Client: Which surface of the target, a bacterial glutathione S-transferase, does this 93-residue minibinder cover?

Consultant: A mostly helical face, where exposed hydrophobic side chains are bordered by charged ones. The structures and the outcomes we discuss are all computed, not measured.

Client: Here is the target: MTKPELFWISGSPPAWRVMLALEVKEIDYISRQLDAAANEHKSADFLNLNPRGQVPVLRVGDAIVRESLAIIAYLDRLQPTPPLLGIDPISTAAIWQWLMDFEHNLCPALATVAQAIFRDRVEDRVDEIAAAIEIVMAEIQQIDSRLSQQQYLYEGSLSATDITFYPSWQWLRRALTKNKIPSARH

And here is the starting binder: MSSLLLDLIKMLVKFFFRLVQKIKNKDDDDDDDKANIKLLSLILKEAEEFLKQVKEIKKNNDDDDDQERAKELIKMLEALLEEVREIKKRRKR

In silico complex, binder last:
């Protein structure tokens, strides 16, 4: 099998999701780090791989997969062990339900709060920031409640739920510690 | 047991301190003064809610590490609230 190539940018939580999946499944890969400051993600060569100019992108021979969750689904089919997206209809549905809730609610709210932490002009966005804080507080409280009773976000084993949550959480922690948000794509 | 909520509150309190310092250093005749007053009101409301939540966590949690983190956060929140109330007093009317 052709070794996968992962195109990524430093400070990108979606790219970190894919890196974690690759590591958990013990899949060896070629790292293709792009320089965001040099706009390499907008180069003609990269836009041929992903017209949206976004990372991560996984290339395996002739196959090109974009979108971090789609890449994880590809990897989960390629190397089923350990399973990241469930093993039966109920577990698969529960994991995808959490993933979609995260993508549509918590992840954008986290991004809004993180942007507010590092932007100079929050005055025009006070109501948006307030709403985002309320979403983040409510969702983290539910996650805390669950993790007080179990080691992983879904049942007793690592899954895509943990892999999607952890990079976004650590990105926020790292940005706060350094007093500067890395140049990450939204 | 979980430290995620305490970590989140700590991050937000640090963010609120930075916003308060930025507002404190501005002249009252700044074009953004109306938005800054609204921001101080948000900070006051949220910090008061965080303080209640952290006190409940401290009261109901038997993890020693969480107890110490809650104590630190309570002190930070009380300092933040005191500063926000002082700034609002000086800018009021």
């Amino acid at each position: 099998m052709t070794k996968p190539e992962l195109f990524w940018i430093s400070g990108s939580p979606p790219a970190w999701r894919v890196m974690l999946a690759l590591e958990v499944k013990e899949i060896d890969y070629i790292s293709r780090q792009l320089d965001a400051a040099a706009n390499e993600h907008k180069s003609a060569d990269f836009l041929n791989l992903n017209p949206r100019g976004q990372v991560p992108v996984l290339r395996v021979g002739d196959a090109i997969v974009r979108e971090s969750l789609a890449i994880i689904a590809y990897l989960d089919r390629l190397q089923p062990t350990p399973p990241l997206l469930g093993i039966d209809p109920i577990s698969t549905a529960a994991i995808w339900q959490w993933l979609m809730d995260f993508e549509h609610n918590l992840c954008p709210a986290l991004a809004t709060v993180a942007q507010a932490i590092f932007r100079d002009r929050v005055e025009d966005r006070v109501d948006e920031i307030a709403a985002a804080i309320e979403i983040v507080m409510a969702e983290i409280q539910q996650i805390d409640s669950r993790l007080s009773q179990q080691q992983y976000l879904y049942e007793g084993s690592l899954s895509a739920t943990d892999i999607t949550f952890y990079p976004s959480w650590q990105w926020l922690r790292r940005a706060l510690t350094k007093n500067k948000i890395p140049s990450a794509r939204h | 047991m979980s430290s995620l909520l305490l970590d989140l509150i700590k991050m937000l309190v640090k963010f609120f301190f930075r916003l308060v310092q930025k507002i404190k250093n501005k002249d009252d005749d700044d074009d953004d003064d109306k938005a800054n007053i609204k921001l101080l009101s948000l900070i006051l409301k949220e910090a008061e809610e965080f303080l209640k939540q952290v006190k409940e966590i401290k009261k109901n949690n038997d993890d020693d590490d969480d107890q110490e983190r809650a104590k630190e956060l309570i002190k930070m929140l009380e300092a933040l609230l005191e500063e926000v109330r002082e700034i609002k007093k000086r800018r009021k009317r």

How do they fit together?

Consultant: The binder's first helix runs from the target's D144 and W169, past M137 and I133, to I117. Its second helix lies alongside, over the target's V126, A130 and M137.

Client: For the first trial, judge the E46L variant: does predicted binding to the target drop?

Consultant: No, it climbs sharply. In the binder's second helix, E46 sits near the target's E134, putting like charges together. Leucine removes that charge and rests against the target's I133. The gain probably comes from trading repulsion for hydrophobic contact, and it comes even though the binder's K26 loses a salt bridge to the target's E123. E46L is carried forward.

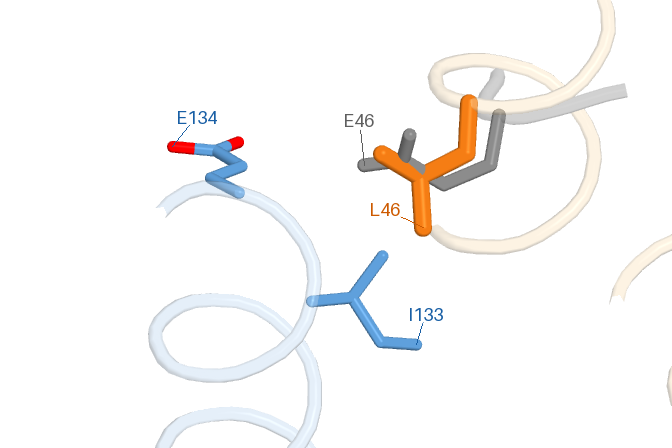
E46L beside the target's I133 and E134, with the old side chain gray, the new one orange and target residues blue. Only one of the repeated predictions is pictured each time, with dashes for its possible hydrogen bonds; the discussion ignores those that don't recur across predictions.

Client: Could you give me your best estimate of whether L46V strengthens, weakens or preserves binding?

Consultant: Weakens, by this estimate. Leucine lies against the target's I133, while the shorter valine only grazes it. Both are uncharged, so this position seems to need reach as well as freedom from repulsion. L46 stays.

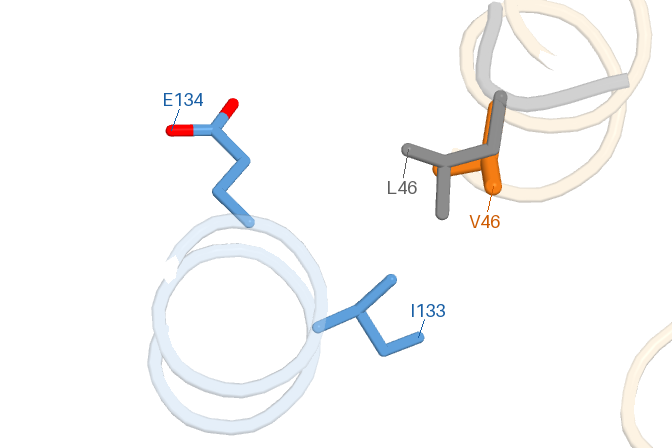
L46V with the target's I133 and E134.

Client: Tell me whether the K45Y+L46I variant is predicted to gain or lose affinity.

Consultant: It loses predicted affinity. The binder's K45 has no consistent partner on the target, and tyrosine merely brushes the target's E134. Isoleucine at 46 keeps the contact with the target's I133, so lost contact does not explain the result. Its branching near the backbone may suit the helix less well, but either change could be responsible. Neither is kept.

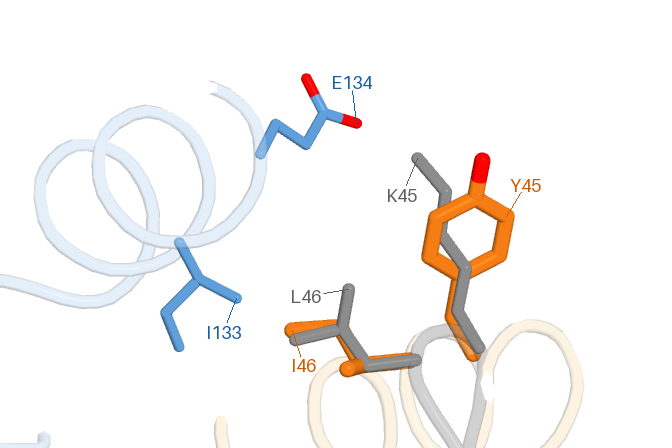
K45Y+L46I near the target's I133 and E134.

Client: Relative to the best design so far, is S2N+L5D modelled as a tighter or a looser binder?

Consultant: Far looser, with no reliable placement on the target. S2, in the binder's opening loop, only skims the target's D144. L5, in the first helix, lies against the target's M137 and Q141 and hydrogen-bonds to D144 through its backbone. Aspartate would remove hydrophobic contact and bring a negative charge near D144. That makes L5D the likelier culprit, though the pair is not separated. Both are dropped.

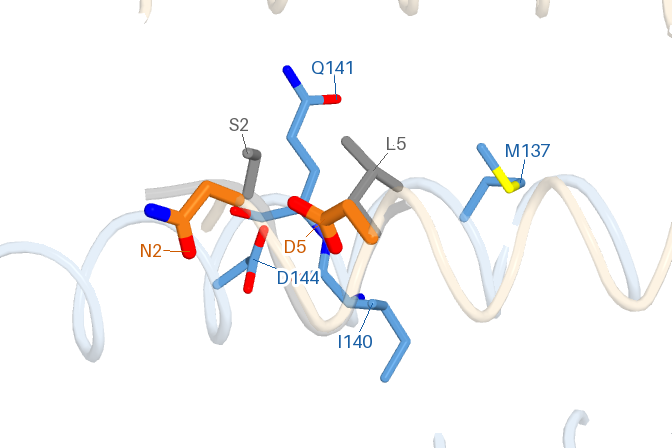
S2N+L5D laid onto the earlier design's pose, with the target's M137, I140, Q141 and D144.

Client: Judge L8K+F50W: does computed binding drop?

Consultant: Yes, it drops steeply, and no dependable arrangement of the complex emerges. The binder's L8 nestles among the target's V136, M137, I140 and W169, where a lysine charge would be hard to accommodate. The binder's F50 rests on the target's M137, and tryptophan might crowd it. This trial cannot divide the blame, and both changes are discarded.

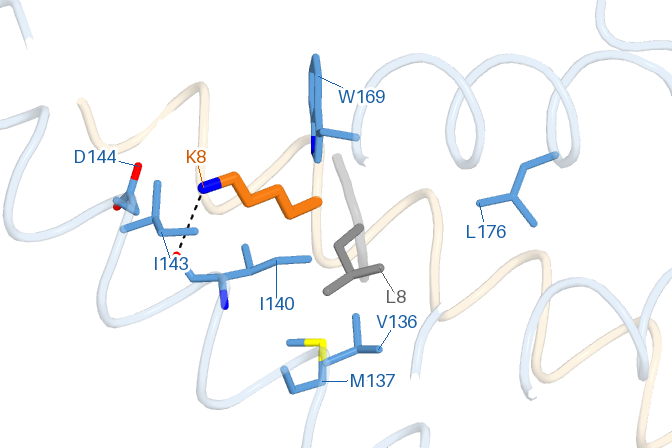
L8K among the target's V136, M137, I140, I143, D144, W169 and L176.

Client: What is your best estimate for L8N: does it strengthen, weaken or preserve binding?

Consultant: It weakens it greatly, by this estimate, again leaving the binder without a trustworthy position. Here position 8 changes alone. Asparagine is near leucine in size and carries no charge, but its amide needs hydrogen-bond partners that the hydrophobic pocket around the target's V136 and I140 is unlikely to supply. Polarity alone appears enough to spoil this site, so L8 stays.

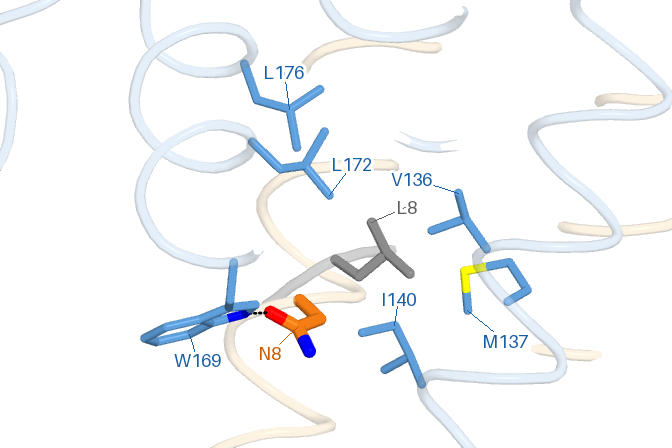
L8N with the target's V136, M137, I140, W169, L172 and L176.

Client: Does K22F+K45R gain or lose affinity in the predictions?

Consultant: It loses affinity there. K22, late in the binder's first helix, lightly touches the target's D120, whereas phenylalanine finds no lasting partner. Arginine at 45 goes beyond lysine only by grazing the target's A130 and E134. Giving up a positive charge near an aspartate may be the cost, but the contacts are too faint to settle it. Both lysines remain.

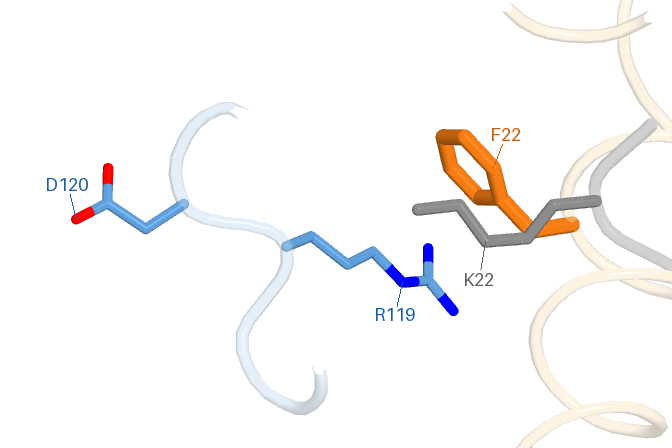
K22F near the target's R119 and D120.

Client: Against the best design so far, is L5M+L8R expected to be tighter or looser?

Consultant: Much looser, and the prediction cannot settle on a bound position. Methionine keeps position 5 hydrophobic, next to the target's M137 and Q141, while arginine would put a bulky, charged group into the pocket that the binder's L8 fills. Given L8N, I suspect the arginine, although L5M is never tried alone. Both leucines stay.

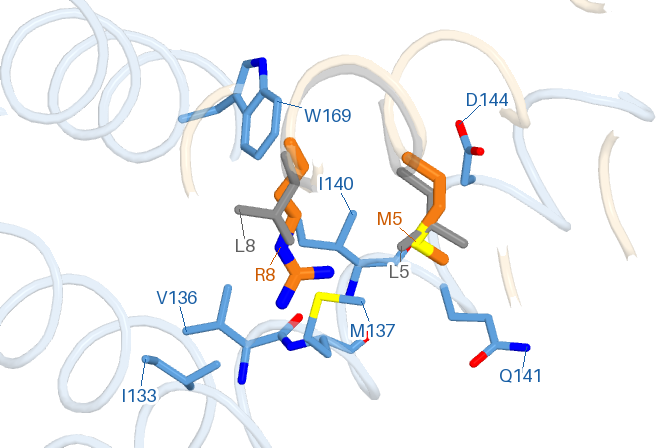
L5M+L8R laid onto the earlier design's pose, with the target's I133, V136, M137, I140, Q141, D144 and W169.

Client: Now judge L4E: does modelled binding drop?

Consultant: Yes, it drops. L4, at the start of the binder's first helix, lies against the target's D144, F165 and W169. Glutamate keeps the backbone hydrogen bond to D144, still touches W169 and adds a hydrogen bond to it, but loses the packing with D144 and F165. The new bond apparently cannot repay the lost hydrophobic fit. L4 stays.

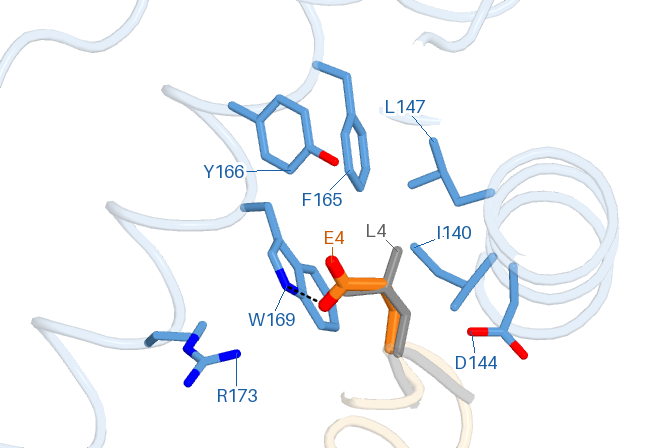
L4E with the target's I140, D144, L147, F165, Y166, W169 and R173.

Client: And your estimate for L4R: does it strengthen, weaken or preserve binding?

Consultant: Weakens, by this estimate. Arginine touches the same target residues as leucine and forms a salt bridge with D144, but the backbone hydrogen bond to D144 disappears. Contacts gained elsewhere, such as the binder's K14 with the target's I181, do not rescue it. Since both charges fare worse, the site beside the target's F165 and W169 seems to prefer a nonpolar side chain. Leucine is retained.

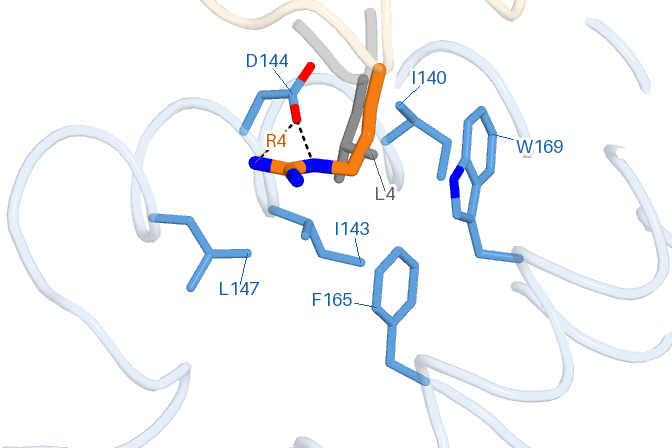
L4R with the target's I140, I143, D144, L147, F165 and W169.

Client: Tell me whether M11L gains or loses predicted affinity.

Consultant: Neither; predicted affinity is about unchanged. M11, in the binder's first helix, meets the target's W169, R173 and L176. Leucine keeps R173 and L176 but no longer reaches W169. The position seems to tolerate a similar hydrophobic residue, but with no clear gain, M11 stays.

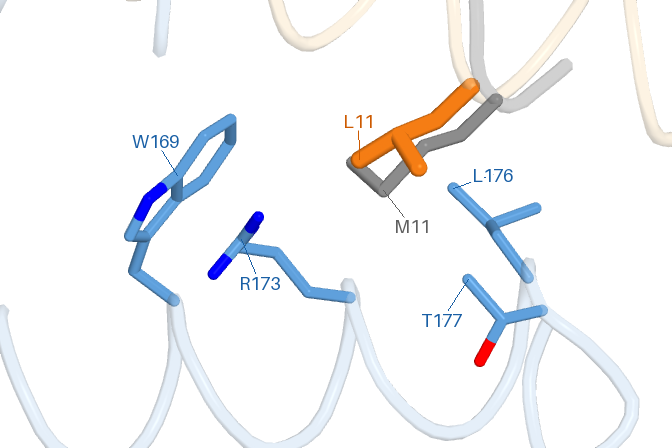
M11L with the target's W169, R173, L176 and T177.

Client: Compared with the best design so far, is F15H+Q53E predicted to be tighter or looser?

Consultant: Far looser. The binder's F15 rests on the target's I117, while histidine instead meets the target's F118 and N179, hydrogen-bonding to N179. In the second helix, Q53 skims the target's M137 and Q141, and glutamate hydrogen-bonds to Q141. Meanwhile the binder's F16 loses the target's I133, and its K38 loses V126 and D127. This suggests a shifted interface that new hydrogen bonds cannot compensate for, though I cannot pin it on either change. Neither is kept.

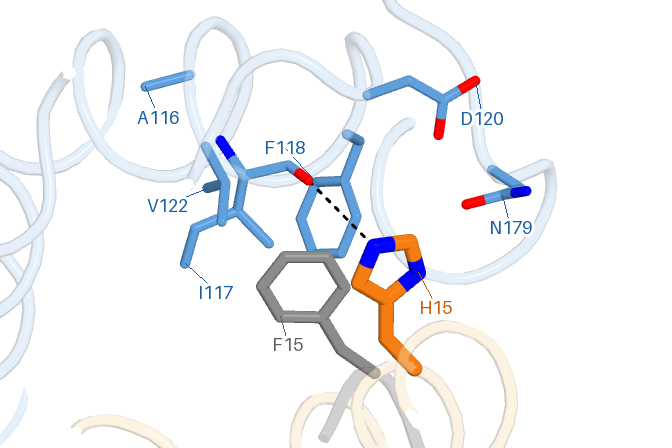
F15H with the target's A116, I117, F118, D120, V122 and N179.

Client: Judge L39V: does computed binding drop?

Consultant: No, it climbs. L39, in the binder's second helix, touches the target's V122 and V126, and valine keeps only V122. In the neighboring helix, however, the binder's F15 gains contact with the target's A116 and V122, and its R18 forms a salt bridge with the target's D120. The smaller side chain may let this end of the binder settle more closely. L39V joins E46L.

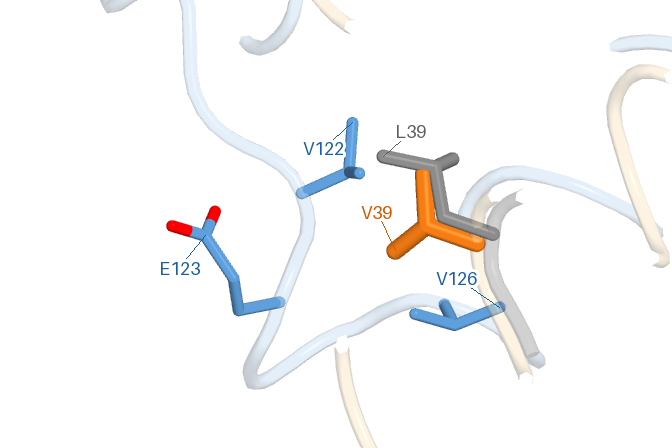
L39V with the target's V122, E123 and V126.

Client: By your best estimate, does K38H+Q53K strengthen, weaken or preserve binding?

Consultant: Strengthens, by this estimate. The binder's K38 touches the target's V126 and forms a salt bridge with D127; histidine instead lies against D127 and hydrogen-bonds to it. Lysine at 53 turns a glancing contact with the target's Q141 into packing and a hydrogen bond. Between them, the binder's V39 reaches the target's V126 and its L46 adds A130 and E134, although its F15 loses V122. The second helix seems better seated, but neither change can take the credit alone. Both are carried forward.

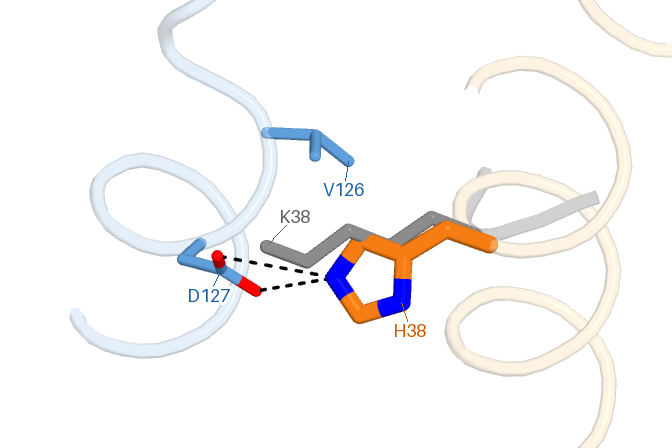
K38H with the target's V126 and D127.

Client: Is F16W expected to gain or lose affinity?

Consultant: It loses a great deal of predicted affinity. F16, in the binder's first helix, lies against the target's I133, which tryptophan hardly reaches despite its size. The binder's L12 also loses I133, its F15 loses the target's A116, and its R18 trades the salt bridge with the target's D120 for a hydrogen bond to the backbone of L176. The larger ring probably displaces the helix. F16 stays.

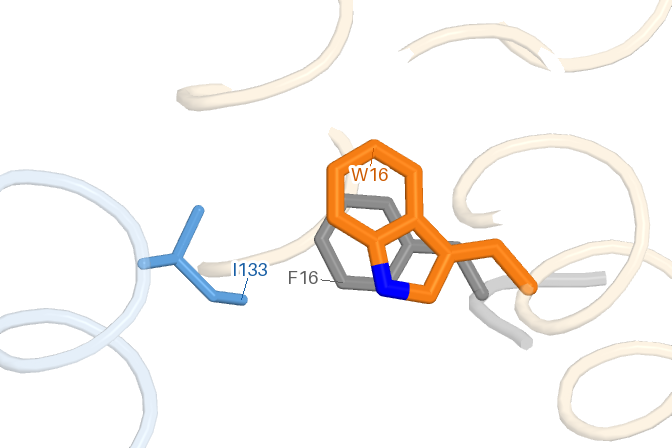
F16W beside the target's I133.

Client: Which design comes out best overall?

Consultant: The one carrying K38H+L39V+E46L+Q53K, all in the second helix. It is predicted to bind far better than the start, with a confidently modelled interface.

Its sequence is: MSSLLLDLIKMLVKFFFRLVQKIKNKDDDDDDDKANIHVLSLILKLAEEFLKKVKEIKKNNDDDDDQERAKELIKMLEALLEEVREIKKRRKR

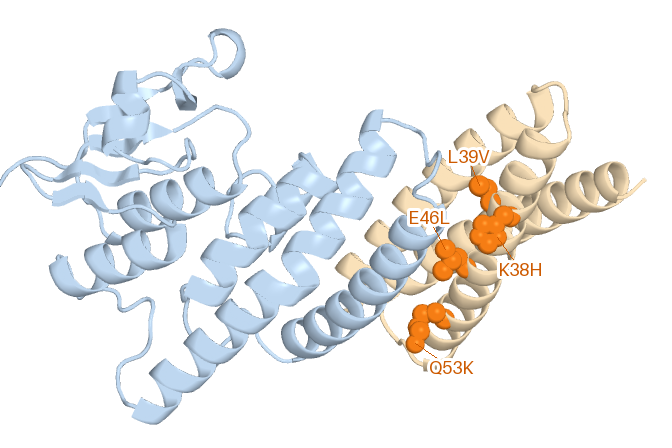
The whole final complex, with the target pale blue, the binder pale orange and side chains that differ from the start as orange spheres.

Client: So what does this target want from a binder?

Consultant: The predictions favor a hydrophobic core, with the binder's L4, L5 and L8 covering the target's M137, I140, F165 and W169, and methionine or leucine at 11. They favor keeping F15 against the target's A116 and I117, F16 and L46 against its I133, and the smaller V39 by its V122 and V126. At the rim, the best design has polar side chains: D7 pairs with the target's R173, R18 and K22 with its D120, H38 with its D127, and K53 with its Q141.

They disfavor charge at binder position 4, polar residues at 8, tryptophan at 16, and glutamate or the short valine at 46. On this surface, they favor preserving a close hydrophobic fit over trading it for a new hydrogen bond or salt bridge.